# Editing a Minibinder Against Glutaredoxin

A loop tyrosine was the most distinctive residue of this site on glutaredoxin, offering both an aromatic ring and hydrogen-bonding groups. Nearby, a target helix presented a glutamine and a series of charged side chains. The binder was a helical protein of 63 residues. All structures and binding outcomes described here were computed, and none was measured.

Target sequence: MSDFDQVPGEEPQVDERPRVTVYVKPSGKGLPVCQGCKATLRKLDEAGIPHNKIIVHDDHLELIDELKREATALGVACEMPFVHVYYPATTDETTWFGYQPDKINKLKEDHS

Starting binder: MEMIRRFTRGLYLRYRANGMSNRDAVDMAIYETSKAMAAAGFPPSPELERLFEEFDRYYKALQ

The predicted pose of the binder on its target:
């Protein structure tokens, strides 16, 4: 009898690691380099922190408006990248704008 | 461009003196310089990007 016939709704493995999403400016040939985006992605990769990347194109007006509202709520300029971290175990969230290596260092502690 | 190199180096040295790792200090110096240049009305340019790439190579190779 194969175990694949059992499809319980609750997997015993639960990824308690934070879910990281990084919103970045478009990159590539002929485009200005977003130094904060580059530094943030580089540090996340080196720390071994899995993350999703969302490219915010200039014509994504609704997303841009949401990011501006988030920056206003935080009292900062809307300087890319924007980083969103979701903690499944506690349902907590944290967000920031720009390159903040201290926050990534703390995230690494939470990810291990 | 000499003034920009000196500014970036000054930030890097300050971050290192404050205990920041070499990798983070280089990245932070470049990021803060880029931000300061944009605020002063000098957005990214190929020349500025080449300066940052040269800075990155030089200071990462030292440490």
């Amino acid at each position: 009898m194969s175990d694949f016939d059992q499809v319980p709704g609750e997997e015993p493995q639960v990824d308690e690691r934070p879910r990281v999403t990084v919103y970045v400016k478009p990159s590539g040939k002929g485009l200005p380099v977003c130094q904060g985006c580059k530094a943030t992605l580089r540090k996340l990769d080196e720390a071994g922190i899995p993350h999703n990347k969302i490219i915010v194109h200039d014509d994504h007006l609704e997303l841009i408006d949401e990011l501006k509202r988030e920056a206003t709520a935080l009292g900062v300029a809307c300087e890319m990248p924007f980083v969103h971290v979701y903690y499944p175990a506690t349902t907590d969230e944290t967000t920031w704008f720009g390159y903040q290596p201290d926050k990534i260092n703390k995230l690494k502690e939470d990810h291990s | 461009m000499e003034m920009i190199r000196r500014f970036t180096r000054g930030l890097y040295l300050r971050y290192r003196a404050n205990g920041m790792s070499n990798r983070d200090a280089v990245d932070m110096a470049i990021y803060e310089t880029s931000k300061a240049m944009a605020a002063a009305g000098f957005p990214p340019s190929p020349e500025l990007e080449r300066l940052f790439e040269e800075f990155d190579r030089y200071y990462k190779a030292l440490q």

The binder's second helix supplied most of the interface. Its Asp24, Asp27, Met28 and Tyr31 gathered around target Tyr99, while its Ile30 and Ser34 met target Gln35. The third helix ran from target Val33 past Gln35 to Arg42. This design was the first running best, and edits were kept only when they improved on the running best.

## R23Y, D24Y and M28I

R23Y, D24Y and M28I, all in helix 2, were predicted to be strongly deleterious. Binder Arg23 and Asp24 had formed salt bridges with target Glu46 and Lys43, respectively, and Met28 had rested against target Tyr99 and Pro101. The edited binder could not be placed reliably. Losing the charge pairs was a plausible cause, although no edit was isolated.

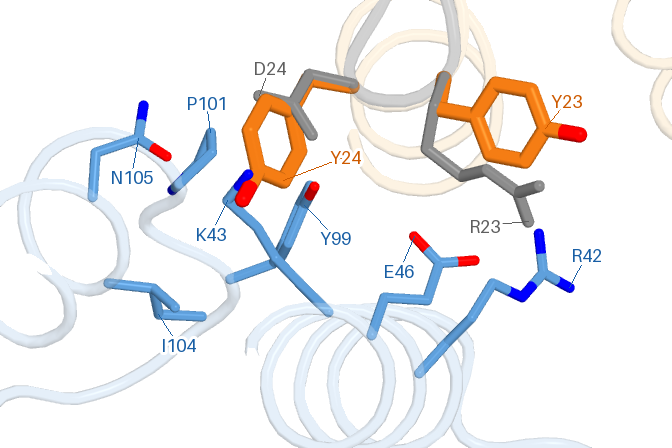
D24Y and R23Y are overlaid on the earlier pose near target Arg42, Lys43, Glu46 and Tyr99, with old side chains gray, new ones orange and target residues blue. Dashes in these pictures mark polar contacts in a single prediction; some don't hold up in repeat predictions, and the text doesn't count them.

## D27R, M28Y and I30V

Combining D27R, M28Y and I30V in helix 2 gave a far poorer predicted binder. Binder Asp27 had paired with target Arg42, while Met28 had touched target Tyr99 and Pro101, and Ile30 target Gln35. No dependable arrangement emerged. An arginine facing Arg42 may have been repelled, and the other edits changed the shape of the hydrophobic surface.

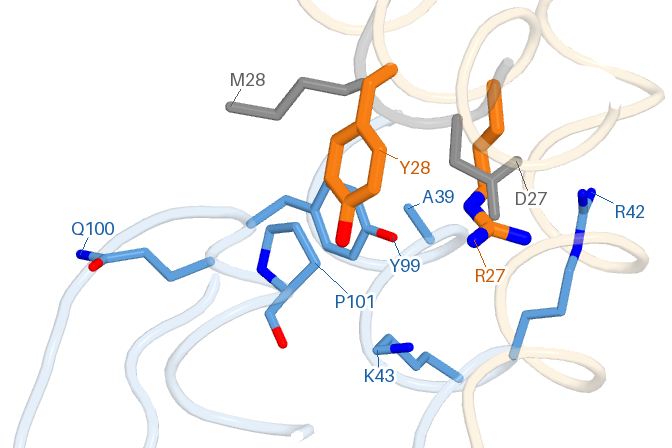
M28Y and D27R are laid onto the earlier pose beside target Ala39, Arg42, Tyr99 and Pro101.

## E49K

E49K, in helix 3, was predicted to destabilize the complex. Binder Glu49 had lain against target Val33, and with lysine the binding mode became uncertain. The glutamate had no salt bridge to the target to lose, so its contacts did not explain the cost of reversing its charge.

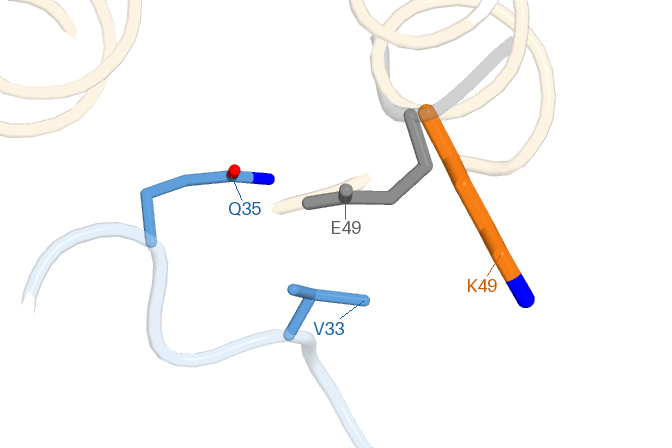
E49K is shown with target Val33 and Gln35.

## D27G, S34N and F52Y

The predicted effect of D27G, S34N and F52Y was negative. Binder Asp27 had contacted target Ala39, Tyr99 and Arg42, while binder Ser34 and Phe52 had met target Gln35. The new contacts could not be established. Glycine removed a carboxylate and generally weakens helices, either of which might have contributed.

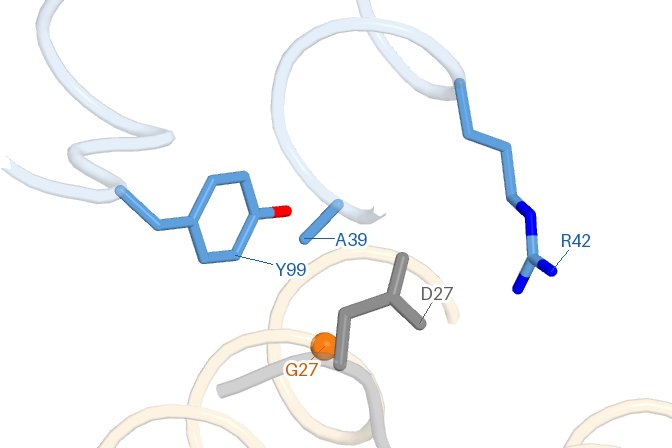
D27G is shown with target Ala39, Arg42 and Tyr99.

## S34D, E49Y and K60R

S34D, E49Y and K60R were predicted to be beneficial, and this design became the running best. In helix 3, Tyr49 kept the contact with target Val33, added a hydrogen bond to its backbone and reached target Pro32, which binder Pro44 no longer touched. Binder Asp34 still met target Gln35, and Arg60, like the lysine before it, sat near the positive target Arg42. The larger reach of tyrosine may have helped, but the gain belonged to the three edits together.

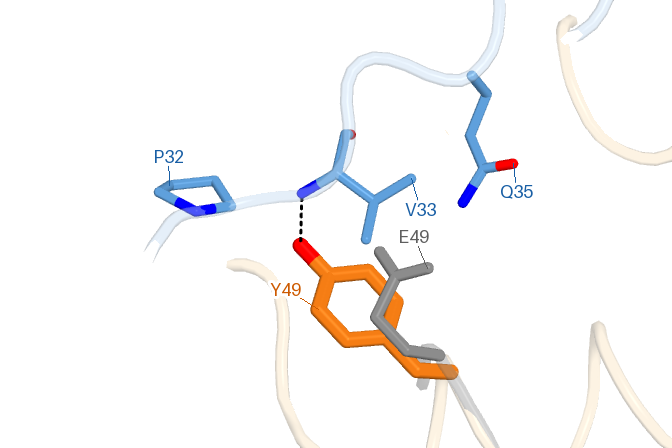
E49Y is shown with target Pro32, Val33 and Gln35.

## D24R, I30V and D56R

D24R, I30V and D56R were predicted to destabilize the complex severely. Binder Asp24 and Asp56 had paired with target Lys43 and Arg42, respectively, and Ile30 had leaned on target Gln35. The variant had no trustworthy placement. Two arginines facing basic target residues probably turned attraction into repulsion.

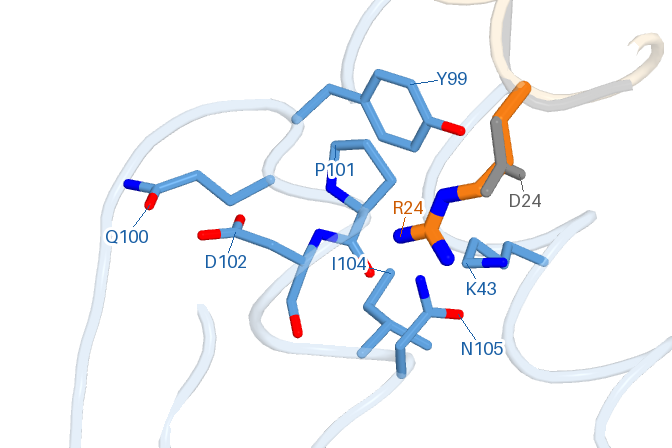
D24R is overlaid on the earlier pose near target Lys43, Tyr99, Pro101 and Asn105.

## E32K

E32K produced a better predicted binder and was carried forward. Neither glutamate nor lysine at this helix 2 position made a lasting contact with the target. Elsewhere, binder Arg60 settled against target Arg42 and gained a salt bridge with target Glu46. The benefit therefore appeared indirect, perhaps arising from the binder's altered charge distribution.

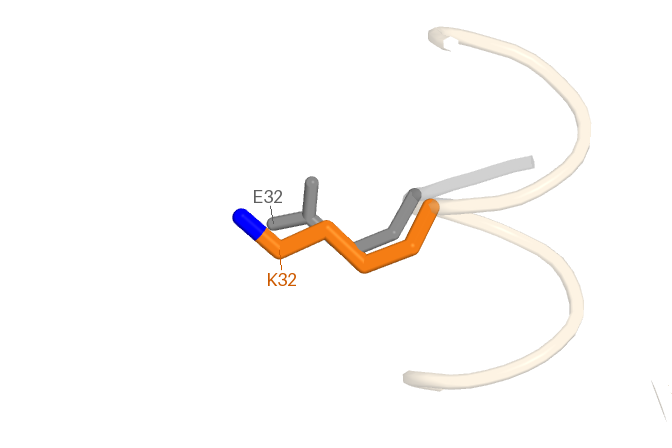
E32K is shown, with no target residue close enough to draw.

## R6E

R6E, in helix 1, was predicted to stabilize the complex and joined the running best. Position 6 had no persistent target partner before or after, and binder Asp27 actually lost its salt bridge with target Arg42. The contacts did not account for the improvement.

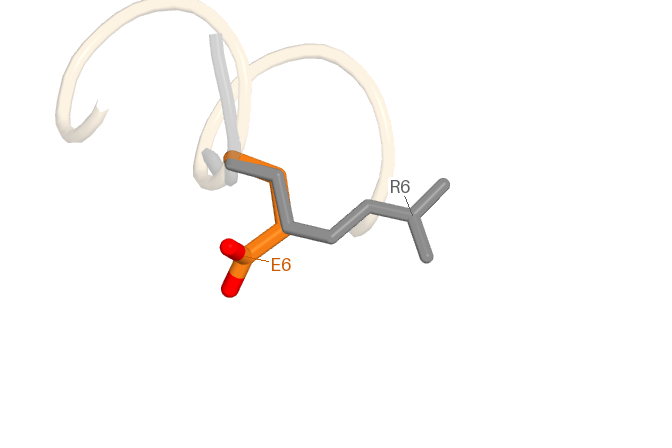
R6E is shown, with no target residue within drawing range.

## A39E

A39E, in the binder's second helix, was predicted to be neutral and was not kept. The alanine had made no regular target contact, whereas the glutamate approached the similarly charged target Glu79. Binder Tyr31 also lost a hydrogen bond that it had been making to the backbone of target Tyr99. These changes carried no evident net cost.

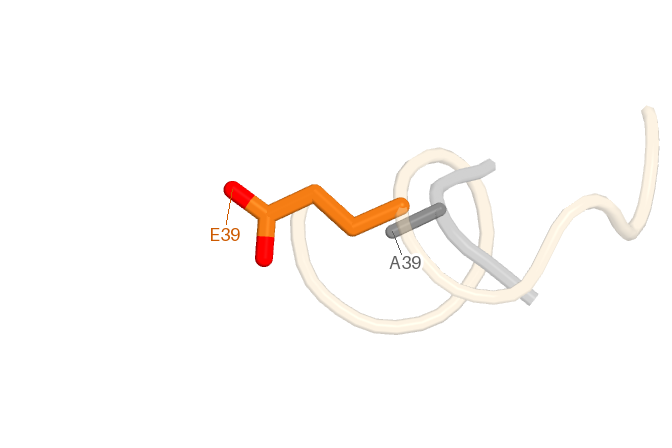
Binder edit A39E is shown, with no target residue near enough to include.

## I30F

The predicted effect of I30F, in helix 2, was strongly negative. Isoleucine had fitted against target Gln35, but the larger phenylalanine only grazed it. Binder Asp56 and Arg60 lost interactions with target Arg42, and binder Tyr31 lost its bond to the target backbone. New contacts from binder Arg23 and Asp24 did not compensate. The rigid ring probably fitted poorly and disturbed the surrounding interface.

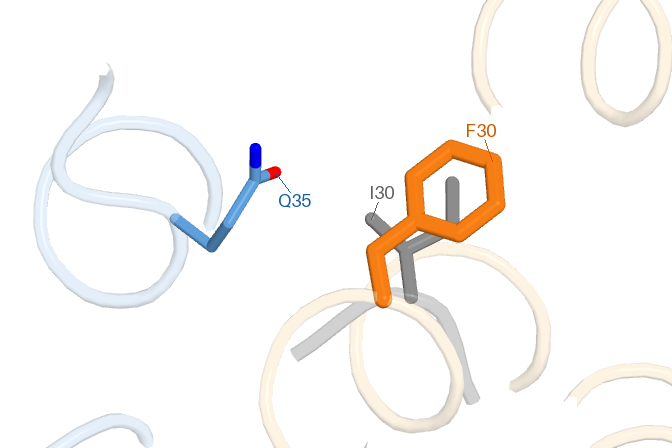
I30F is shown beside target Gln35.

## D24A, D27W and K35N

D24A, D27W and K35N made a much poorer predicted binder. In the running best, Asp24 had paired with target Lys43 and hydrogen-bonded to target Asn105, Asp27 had touched target Ala39 and Tyr99, and Lys35 had paired with target Glu79. No reliable complex was obtained. Helix 2 may have suffered from both the lost salt bridges and the bulk of tryptophan.

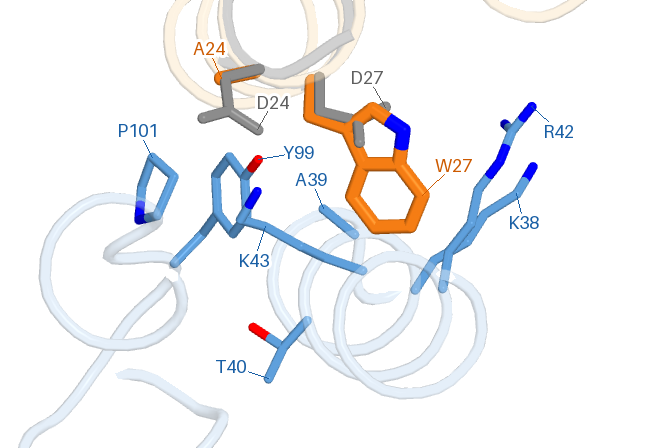
D27W and D24A are laid onto the earlier pose near target Ala39, Arg42, Lys43 and Tyr99.

## Y31R

Y31R alone was predicted to be highly deleterious. This helix 2 tyrosine had covered target Gly36 and Tyr99 and hydrogen-bonded to the latter's backbone. With arginine, the binder's position was unresolved. Glycine leaves room for a flat ring to approach the main chain, and a flexible, charged side chain was probably a poor substitute.

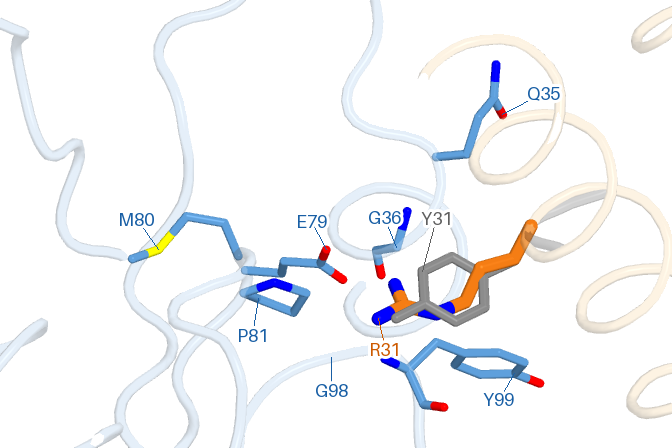
Y31R is overlaid on the earlier pose near target Gly36, Glu79, Gly98 and Tyr99.

## D24N

D24N was predicted to destabilize the complex greatly. Binder Asp24 had contacted target Lys43, Pro101 and Asn105, but the asparagine variant could not be positioned with confidence. Asparagine has nearly the same size as aspartate and can still form hydrogen bonds, so the comparison pointed to the negative charge, paired with Lys43, as the important property.

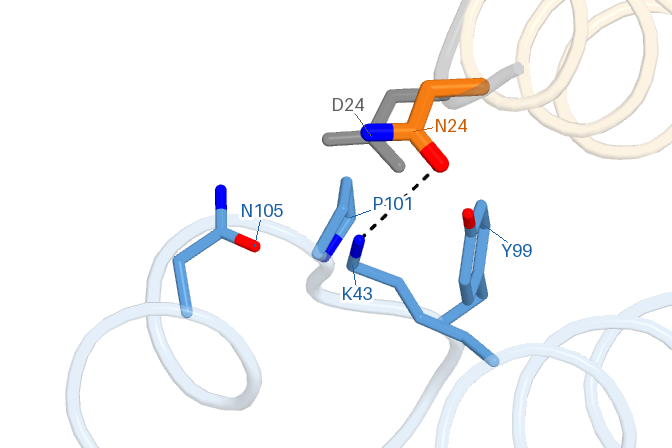
D24N is shown with target Lys43, Tyr99, Pro101 and Asn105.

## R23G, D27Q and I30Y

R23G, D27Q and I30Y had a large negative predicted effect. Along helix 2, Arg23 had paired with target Glu46, Asp27 had met target Ala39 and Tyr99, and Ile30 had met target Gln35. The new geometry was too uncertain to interpret. Another ring at position 30 recalled I30F, although the other edits could also have done harm.

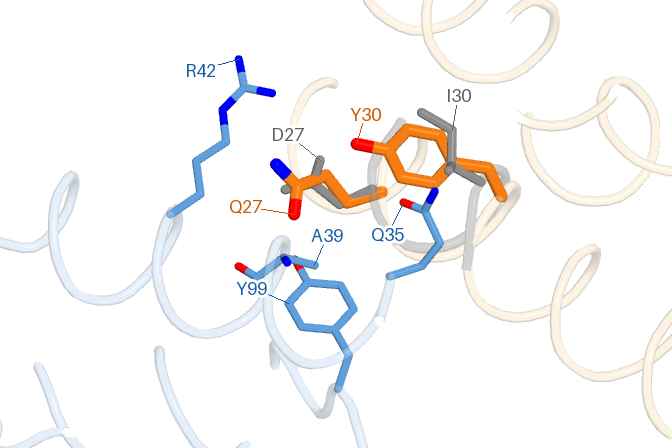
D27Q and I30Y are shown with target Gln35, Ala39, Arg42 and Tyr99.

## F52S

F52S, in helix 3, gave a far poorer predicted binder. Phenylalanine had pressed against target Gln35, whereas serine formed a hydrogen bond with target Lys38. Binder Asp27 regained its salt bridge with target Arg42, but Asp24 lost contact with target Pro101, and Tyr49 lost its bond to target Val33. The added polar interactions apparently could not replace the ring's broad nonpolar surface.

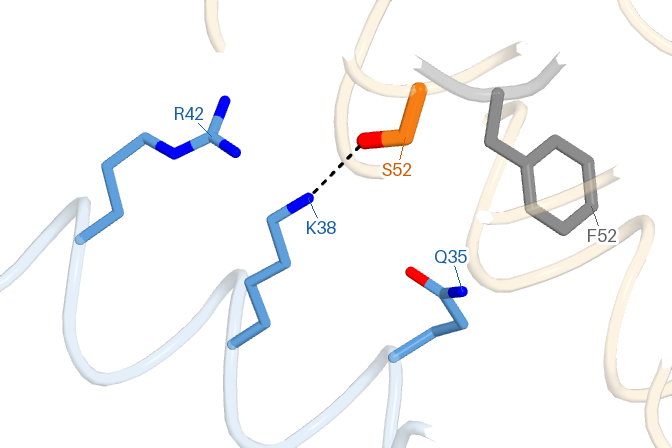
F52S is shown with target Gln35, Lys38 and Arg42.

## M3R, R23K and Y49E

M3R, R23K and Y49E were predicted to be beneficial, and all three entered the running best. Position 3, in helix 1, remained outside the interface. Binder Lys23 only brushed target Glu46, with which arginine had formed a salt bridge. The restored Glu49 kept both the contact and the backbone hydrogen bond with target Val33, while binder Pro44 returned to target Pro32. Binder Asp27 also recovered its salt bridge with target Arg42. That recovery may have helped, but the edits' contributions could not be separated.

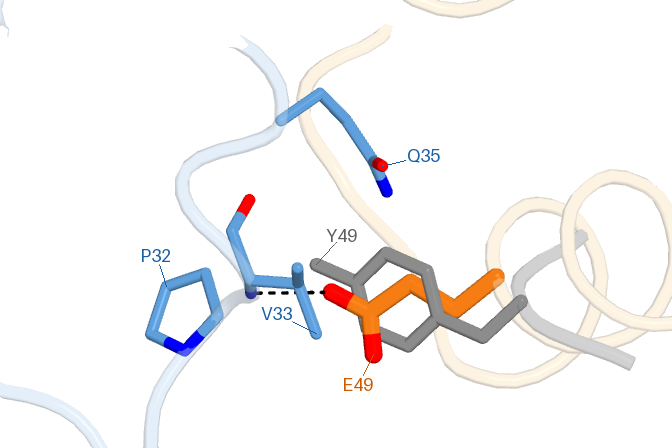
Y49E is shown with target Pro32, Val33 and Gln35.

## K23E, F52N and D56E

K23E, F52N and D56E were predicted to be strongly deleterious. Binder Glu23 had no stable target partner, and Asn52 retained little of phenylalanine's contact with target Gln35. Binder Glu56 preserved the salt bridge with target Arg42 and added one with target Lys38. As with F52S, a new polar interaction seemed unable to offset the missing ring, although the charge reversal at 23 may also have mattered.

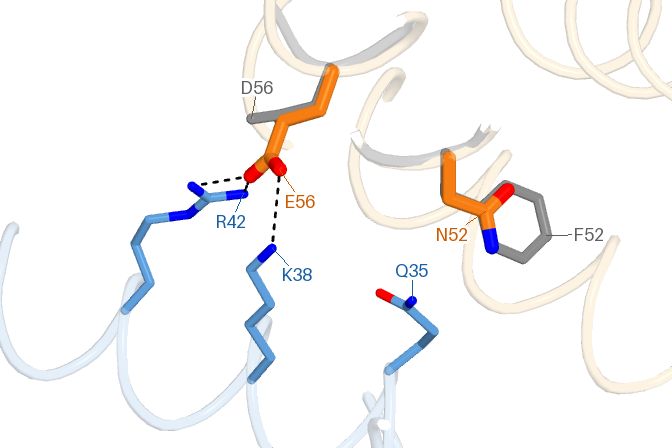
D56E and F52N are shown with target Gln35, Lys38 and Arg42.

## D24L, D56N and R60N

D24L, D56N and R60N were predicted to destabilize the complex sharply. The original binder residues had formed salt bridges with target Lys43, Arg42 and Glu46, respectively. With neutral replacements, no convincing binding mode remained, probably because the binder no longer complemented the charges along that target helix.

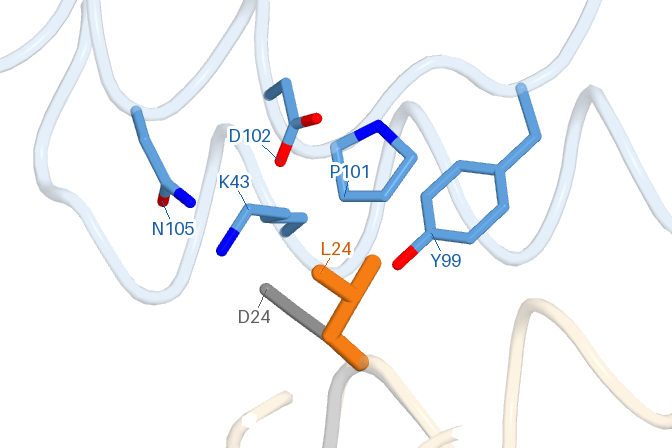
D24L is laid onto the earlier pose near target Lys43, Tyr99, Pro101 and Asn105.

## D24M

The predicted effect of D24M was strongly negative. Methionine kept the contact with target Pro101 but lost aspartate's interactions with target Lys43. The binder shifted, and its Tyr31 lost touch with target Gly98. Together with D24N, this suggested that neither a hydrophobic nor a neutral polar side chain could replace the charge at position 24.

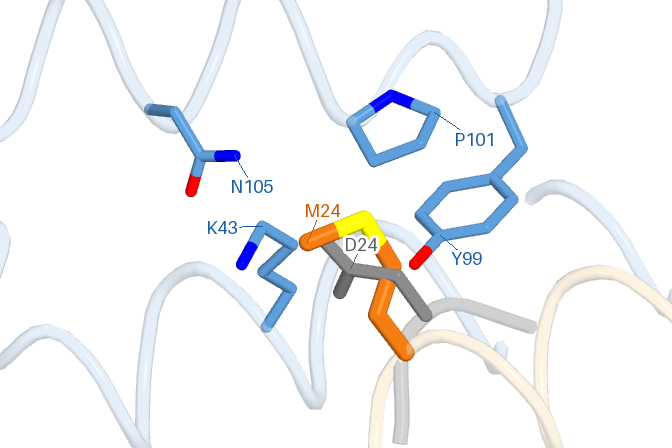
D24M is shown with target Lys43, Tyr99, Pro101 and Asn105.

## M3R, R6E, R23K, E32K, S34D and K60R Together

The best design overall carried M3R, R6E, R23K, E32K, S34D and K60R, with position 49 back at its original glutamate. It was a far better predicted binder than the starting design, and its interface was modelled with confidence.

Final binder: MERIREFTRGLYLRYRANGMSNKDAVDMAIYKTDKAMAAAGFPPSPELERLFEEFDRYYRALQ

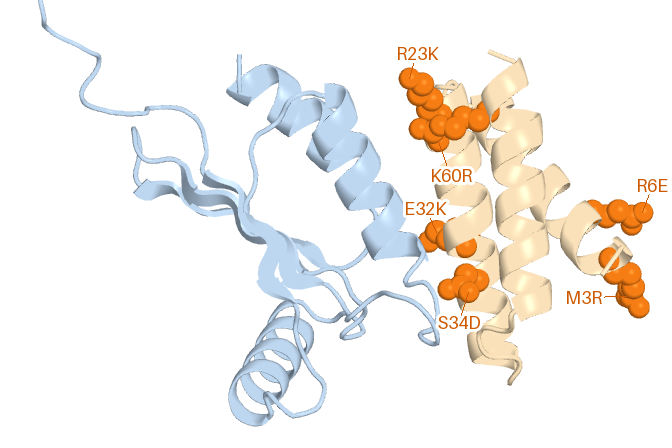
The whole final complex is shown with the target pale blue, the binder pale orange and the side chains that differ from the start as orange spheres.

## What the Target Wanted From a Binder

The predictions favored charges that complemented the target helix. The clearest case was binder Asp24 opposite target Lys43, since every design that replaced it fared much worse. Binder Asp27 and Asp56 paired with target Arg42, Arg60 with target Glu46, and Lys35 with the target loop residue Glu79, although these positions were only edited in combinations.

They also favored closely fitted nonpolar surfaces: binder Tyr31 against target Gly36, Gly98 and Tyr99, and the branched Ile30 and aromatic Phe52 against target Gln35. Single edits supported each of these, while the evidence for binder Met28, against target Tyr99 and Pro101, was less direct. Binder position 49 accommodated glutamate or tyrosine, either of which could bond to the backbone of target Val33.

The predictions disfavored a neutral or positive residue at binder position 24, an aromatic ring at 30, arginine at 31, lysine at 49 and a small polar residue at 52. The predicted gains came with the central contacts retained and the edits confined to the rim or to positions outside the interface.